F11 of the target, a putative acyl-CoA N-acyltransferase from Vibrio, presented an aromatic ring on a helical face, beside nonpolar V15 and I43 and polar Q12 and E47. All structures and binding effects described here were computed, and none was measured.

Target sequence: MDISPVEPTDFQDIVNLVAEVTRVDILPHFDEQGKTTFTASVIPDVEKTMTNDQYLCLKLTMDGEIVGYGAMRDKNYITHIFVSKKKQSKGLGKQLLEALLSSTDKDEVRLRSSVNATAFYEKFGFVATDSEQQVNGIRFVPMTCYR

Starting minibinder, 77 residues: MFLFDFEPPDDPEFARAFALIFQLMLALEELEDSPSVREMRRKLREFQRRMRGRTFAETREERIRFAEEEVLPFLRQ

A model of the two together, with the target as the first chain:
Amino acid sequence: MDISPVEPTDFQDIVNLVAEVTRVDILPHFDEQGKTTFTASVIPDVEKTMTNDQYLCLKLTMDGEIVGYGAMRDKNYITHIFVSKKKQSKGLGKQLLEALLSSTDKDEVRLRSSVNATAFYEKFGFVATDSEQQVNGIRFVPMTCYR
Amino acid sequence: MFLFDFEPPDDPEFARAFALIFQLMLALEELEDSPSVREMRRKLREFQRRMRGRTFAETREERIRFAEEEVLPFLRQ
């Protein structure tokens, strides 16, 4: 199991991972507006993170297969975490989050947590910095890690 | 588990092509087996194989062509 920077040639493998995670883990929790919003934008948004120098992109590889993808903008804003349940049920999200946090020396790192994942991020020192918000049918809680 | 921060796409033609291909990937997991569904699965697998190991810049036009010429007609039927 290995965590390393994403290469431009990983794009299709990242697309395939995101499609799997979206179908299995994400869409079942959305109403129809949220499904429509997420489905229309997620892959173009991932492409943007891979072609824009403001982002650091990491992949998690197991047995030669990409099973995780994470992105951080401006060294202080984690924007993407996608992790497959196919190979492992535990610890992959933790390892990827820790790698992202270790890749920057910034005192503050923020993210937008899904409403059901706030307890997970609290284990890594994140605290809610506002109440639940919604954009285009996508609900989230802004959180910041002060370190 | 996932995290996602939505921003508007910079390239709408490309964004539309990817939305169509993504919609196809999701639909093919749910559709009843038929000759046309089996053929589209074969086309998608072959497309994905051709895309592996190549950059977005190298493949942008191929992805747009696949979306317009293969995916869109299939989804309309």
């Amino acid at each position: 199991m290995d965590i390393s920077p994403v290469e431009p040639t990983d794009f299709q493998d990242i697309v395939n991972l995101v499609a799997e995670v979206t179908r299995v883990d994400i869409l079942p929790h959305f109403d129809e507006q949220g499904k429509t919003t997420f489905t229309a934008s997620v892959i173009p948004d991932v492409e943007k993170t891979m072609t824009n120098d403001q982002y650091l992109c990491l992949k998690l590889t197991m047995d030669g297969e990409i099973v995780g993808y994470g992105a951080m903008r401006d060294k202080n804003y984690i924007t993407h975490i996608f992790v497959s349940k196919k190979k492992q049920s535990k610890g992959l999200g933790k390892q990827l989050l820790e790698a992202l946090l270790s890749s920057t020396d910034k005192d503050e790192v923020r993210l937008r947590s899904s409403v059901n994942a706030t307890a997970f991020y609290e284990k890594f020192g994140f605290v809610a910095t506002d109440s639940e918000q919604q954009v285009n049918g996508i609900r989230f809680v802004p959180m910041t890690c002060y370190r | 588990m996932f995290l996602f921060d939505f921003e508007p796409p910079d390239d709408p033609e490309f964004a539309r092509a990817f939305a169509l291909i993504f919609q196809l990937m999701l639909a093919l997991e749910e559709l009843e087996d038929s000759p046309s569904v089996r053929e589209m699965r074969r086309k998608l697998r072959e497309f994905q194989r051709r895309m592996r190991g190549r950059t977005f810049a190298e493949t942008r036009e191929e992805r747009i062509r696949f979306a317009e010429e293969e995916v869109l007609p299939f989804l309309r039927q």

In the starting model, the binder's first helix lay across the target's helices, while its N-terminal loop ran along the target strand containing T79 to I81. The stretch from the end of the binder's second helix into its third covered the region from target P8 to D13.

## Mutant 1: P9I + F14M

P9I + F14M reduced predicted target engagement relative to the starting design. Binder F14, on the first helix, had rested against target E47, whereas methionine found no steady partner. In the preceding loop, I9 met target S41 where proline had grazed target P44. Losing either the aromatic ring or the proline's rigidity could have been responsible, and both mutations were dropped.

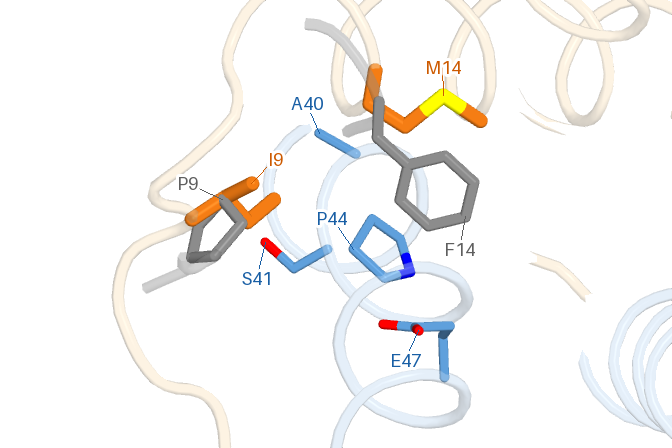
P9I + F14M, with old side chains in gray, new ones in orange, and target A40, S41, P44 and E47 in blue. The close-ups each come from a single predicted structure, whose polar contacts are dashed; the description keeps to bonds found in a majority of the models.

## Mutant 2: E7Q

Against the best design so far, E7Q was predicted to be equivalent. This loop residue lost its salt bridge to target K48 but stayed against the lysine and gained a backbone hydrogen bond with target D45. Binder P8 and D10 also reached that lysine, perhaps compensating. E7 was retained.

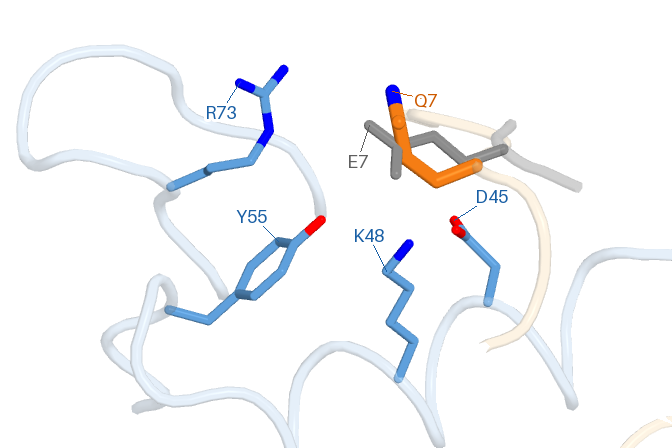
E7Q beside target D45, K48, Y55 and R73.

## Mutant 3: R63Y

R63Y matched the best design so far in the predictions and was not kept. On the third helix, tyrosine lay against target F11 and hydrogen-bonded to target Q12, just as arginine had. The positive charge therefore appeared dispensable.

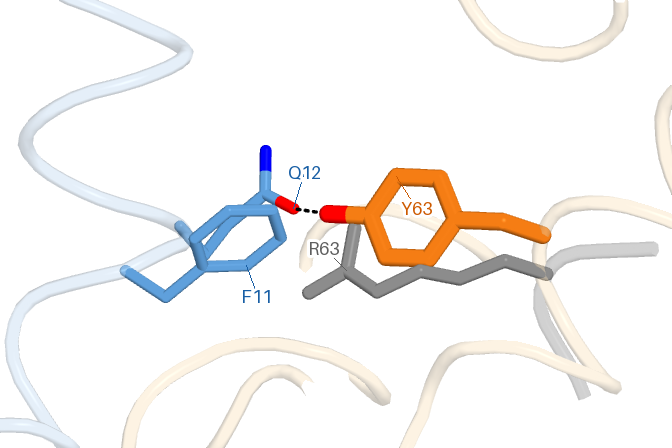
R63Y beside target F11 and Q12.

## Mutant 4: F18H + G53P

F18H + G53P lowered modelled engagement and was discarded. Binder F18, on the first helix, had occupied the patch formed by target F11, V15 and I43; histidine exchanged V15 for target P44. In the loop after the second helix, P53 reached target F11, E47, M50 and T51, but binder M51 left target Q12. A polar ring may have suited the oily patch poorly, though the proline could also have been at fault.

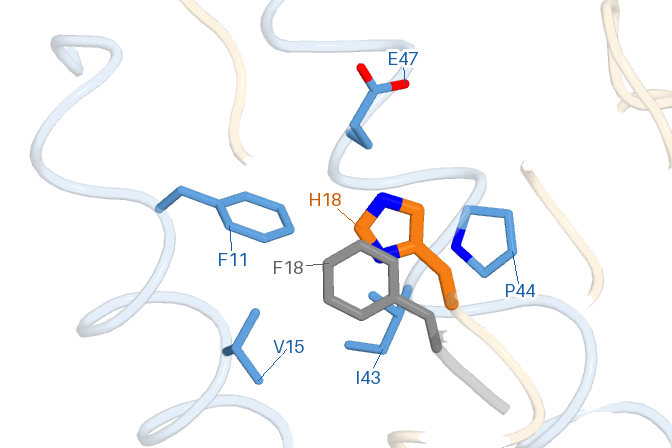
F18H among target F11, V15, I43, P44 and E47.

## Mutant 5: M1L + F4M

M1L + F4M was computed to be about as strong as the best design so far, which stood. L1 kept target I81 but lost target G93 and F120, and position 4 moved from target F38 and V42 to H80. The binder's N-terminal loop seemed able to rearrange at little cost.

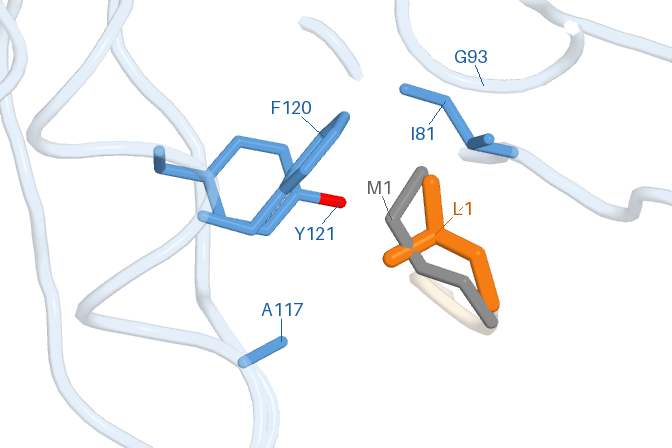
M1L near target I81, G93, F120 and Y121.

## Mutant 6: F18V + T55M

F18V + T55M was predicted to underperform the best design so far by a wide margin and was dropped. Of the target's F11, V15 and I43, valine reached only I43. Binder loop residue 55 switched from target P8 to F11, with which binder R63 lost contact. Valine, short and unfavorable in helices, plausibly underfilled the patch, but its effect was not separated from that of T55M.

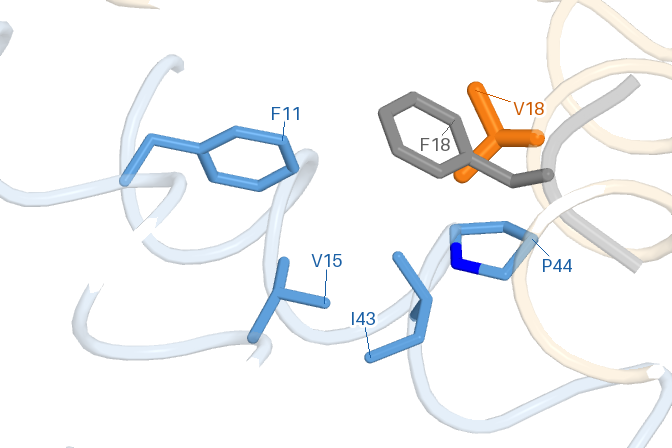
F18V facing target F11, V15, I43 and P44.

## Mutant 7: L3R + R63H

L3R + R63H left predicted engagement comparable and was not adopted. Binder L3 had nestled among target H80, I81, L111, R112 and Y121. Arginine instead formed a salt bridge to target D45 and a hydrogen bond to target Y55, near the like charge of target R73. Binder M1 took over the backbone pairing with target I81, suggesting that the loop had slid along the strand. H63 kept target F11 but lost the bond to target Q12.

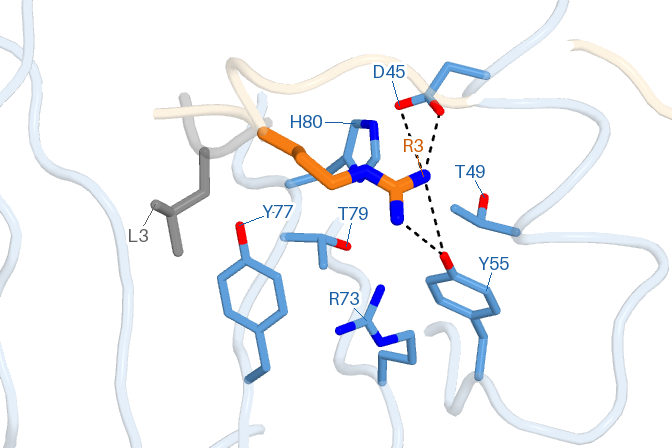
L3R, with the old binder laid onto the new pose, near target D45, Y55, R73 and T79.

## Mutant 8: L3M + L26H

Compared with the best design so far, L3M + L26H was modelled as equivalent. M3 touched only target T79 and H80, and H26, on the first helix, merely brushed target R23, where leucine had packed. New contacts, including binder F22 with target L27, may have offset these losses. Neither mutation was kept.

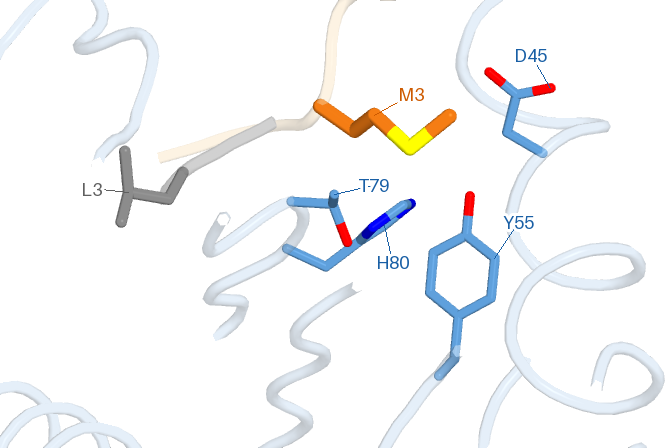
L3M, with the old binder laid onto the new pose, near target D45, Y55, T79 and H80.

## Mutant 9: F2W

F2W drew level with the best design so far in the predictions and was set aside. The larger ring in the N-terminal loop kept target I26 and F82 and added target F30 and S114. The contacts did not explain why this extra packing brought no gain.

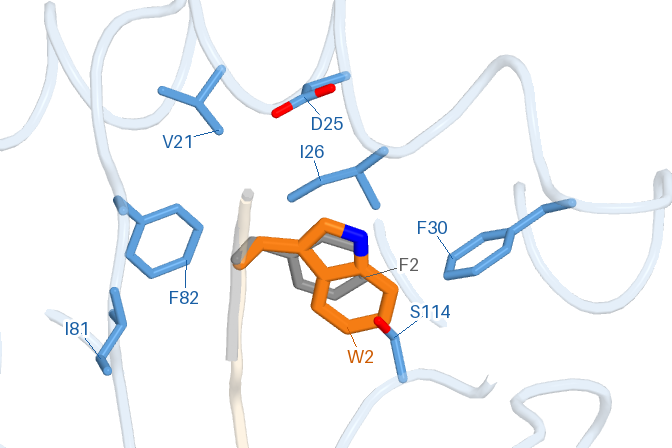
F2W among target I26, F30, F82 and S114.

## Mutant 10: L3R + F14Y

With L3R + F14Y, computed engagement was comparable, and the best design so far stood. This time R3 stayed near target H80, L111 and R112, hydrogen-bonding to target Y77 and the backbone of target I78. Y14 preserved the contact with target E47 that methionine had lost, consistent with a ring suiting that spot.

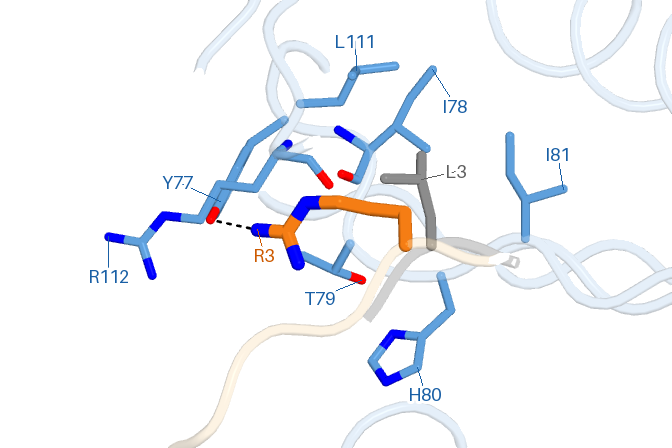
L3R near target Y77, I78, H80, L111 and R112.

## Mutant 11: L3V + R63Y

L3V + R63Y was predicted to bind about as well as the best design so far and was not carried forward. Valine kept leucine's nonpolar packing and added target I78 and T79, but lost the backbone bond to target I81. Y63 again reproduced arginine's contacts with target F11 and Q12.

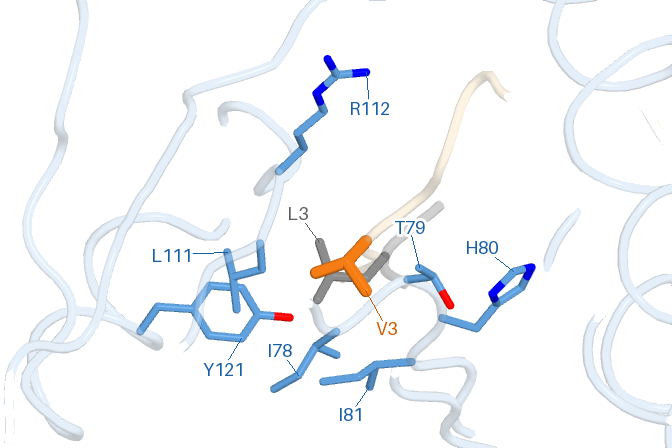
L3V among target I78, T79, I81, L111 and Y121.

## Mutant 12: G53S

G53S matched the best design so far in the model. Serine, like glycine, only skimmed target T9, so its hydroxyl apparently had little to offer from this loop. Glycine stayed.

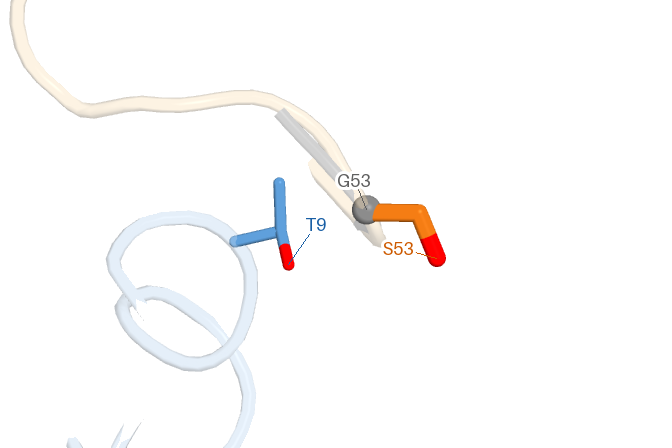
G53S near target T9.

## Mutant 13: R52M

R52M reduced predicted engagement and was rejected. Binder R52, just past the second helix, had formed a salt bridge with target D13. Methionine lay against target Q12 and D13 but could not pair with the carboxylate. Since this mutation came alone, the lost charge pairing was the likeliest cause.

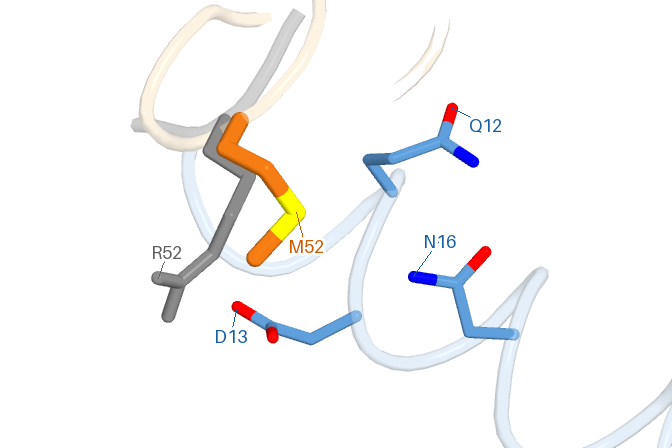
R52M beside target Q12, D13 and N16.

## Mutant 14: F4H + R54V

Against the best design so far, F4H + R54V was predicted to be far weaker and was dropped. Binder F4 had packed against nonpolar target F38 and V42, while binder R54 had scarcely reached target P8 and T9. The mutant could not be placed reliably on the target, so no new contacts could show which loop mutation did the damage.

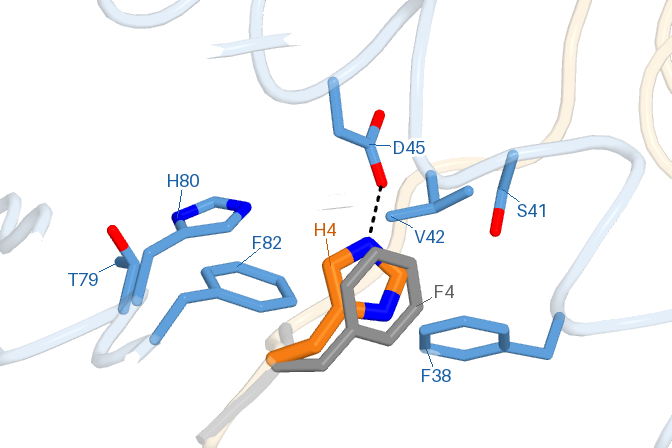
F4H with target F38, V42, H80 and F82.

## Mutant 15: F18L + F22Y

F18L + F22Y was predicted to outperform the best design so far and replaced it. On the first helix, L18 kept target F11 and I43 and traded target V15 for P44 and E47. Y22 retained the ring's packing on target A19, T39, V42 and I43 and added a hydrogen bond to target T22. Leucine, nonpolar unlike histidine and longer than valine, may have fitted the patch well, but either mutation could have supplied the gain.

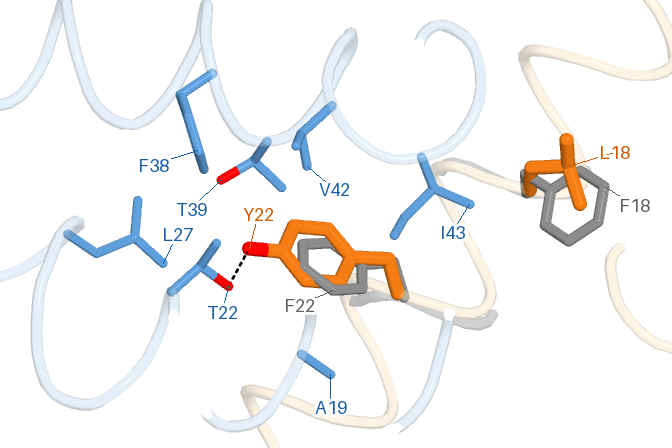
F18L + F22Y with target A19, T22, T39, V42 and I43.

## Mutant 16: D5M + E29A

D5M + E29A improved modelled engagement over the new best design, and both mutations were carried forward. In that parent, binder loop residue D5 had formed a salt bridge with target R73; methionine lay against target D45 and Y55 instead. A29, on the first helix, still touched target R23, and binder D10 gained a salt bridge to target K48. Removing a carboxylate near target D45 may have eased repulsion, though neither mutation was tested alone.

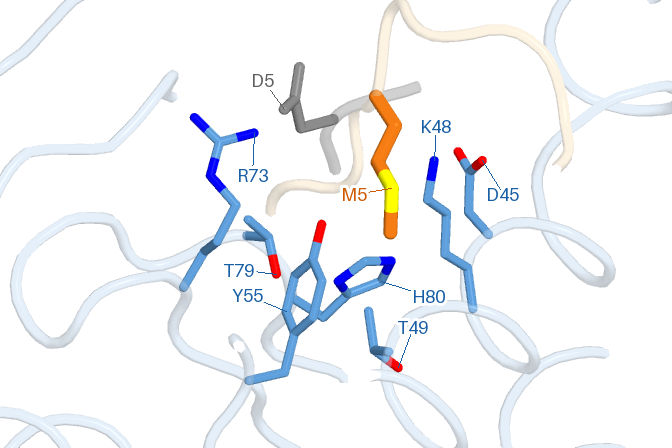
D5M near target D45, K48, Y55, R73 and T79.

## Mutant 17: F56P

F56P was predicted to be stronger than the best design so far and took its place. Proline kept the phenylalanine's contacts with target F11, E47 and T51, giving up target M50 for target P8. Position 56 began the third helix, where proline is often well accommodated, so the ring may have steadied the backbone while still packing on the target.

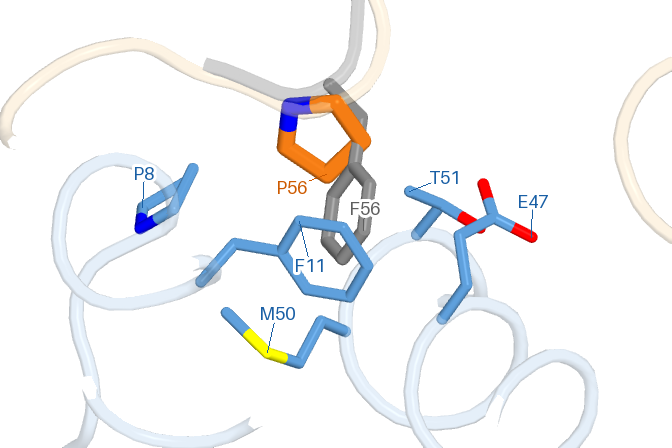
F56P among target P8, F11, E47, M50 and T51.

## Mutant 18: L3Y + Y22L

L3Y + Y22L matched the best design so far in the predictions and was not kept. Binder L3, by then touching only target H80, gave way to a tyrosine against target Y77, T79 and R112. L22 held target A19, T39 and I43 but lost target V42 and the hydrogen bond to target T22. The mutations were either individually neutral or offsetting.

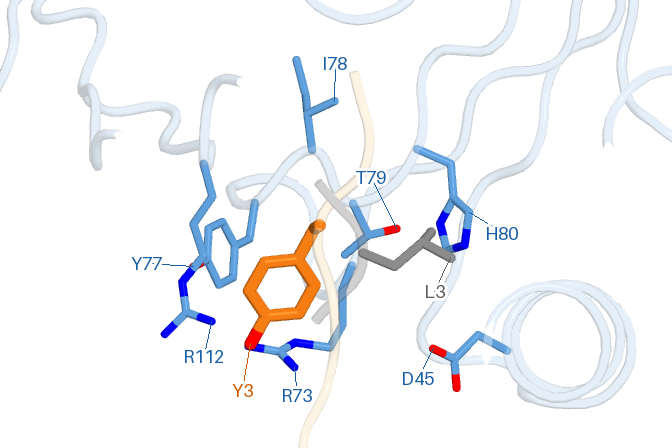
L3Y near target Y77, T79, H80 and R112.

## Mutant 19: Y22L

Y22L alone gave comparable predicted engagement, and tyrosine was retained. Leucine again covered target A19, T39 and I43 without bonding to target T22. That hydrogen bond thus seemed unnecessary in this background, which hinted, without proving it, that F18L had contributed to the earlier gain.

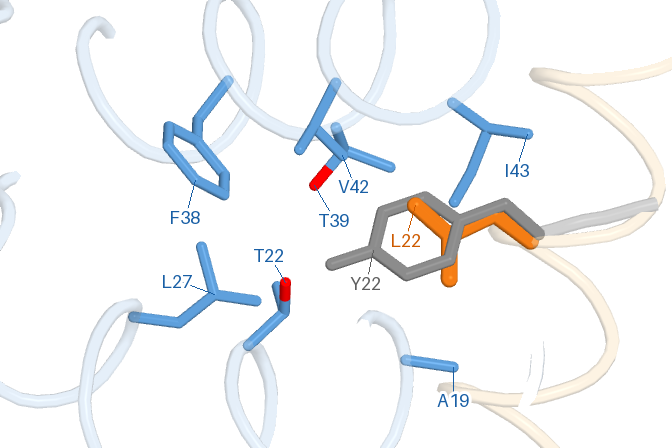
Y22L among target A19, T22, T39, V42 and I43.

## The best design and what the target favored

The best design overall was mutant 17, carrying D5M + F18L + Y22 from F22Y, together with E29A + F56P. It was predicted to bind far better than the start.

Final sequence: MFLFMFEPPDDPEFARALALIYQLMLALAELEDSPSVREMRRKLREFQRRMRGRTPAETREERIRFAEEEVLPFLRQ

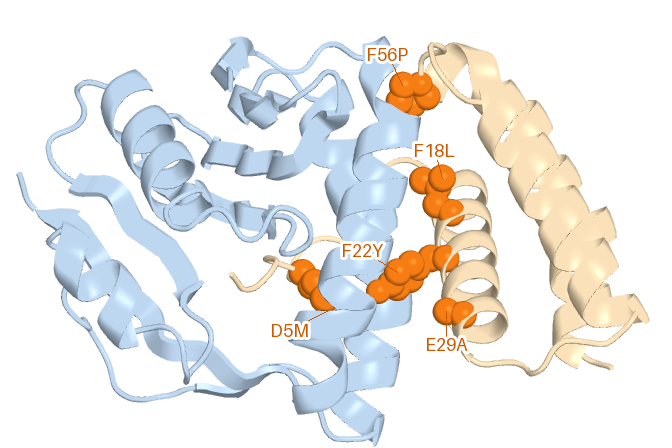
The final complex, with the target in pale blue, the binder in pale orange, and side chains that differ from the start as orange spheres.

The predictions favored a nonpolar face on the binder's first helix. Position 18 did best as leucine, tested alongside F22Y, over target F11 and I43. Position 22 accepted phenylalanine, tyrosine or leucine against target A19, T39 and I43, and an aromatic ring at position 14 maintained contact with target E47. Further along the binder, the clearest single-mutation evidence supported arginine at 52, paired with target D13, and proline at 56, beside target P8 and F11. Arginine and tyrosine served equally at 63, and uncharged residues at 5 and 29 were favored together.

Binder positions 1 to 3 tolerated varied side chains and shifted between models, and extra contacts there earned no predicted gain. The predictions argued against removing the charge at 52. They also cautioned against histidine or valine at 18, P9I + F14M, and F4H + R54V, although each of those warnings rested on a double mutant.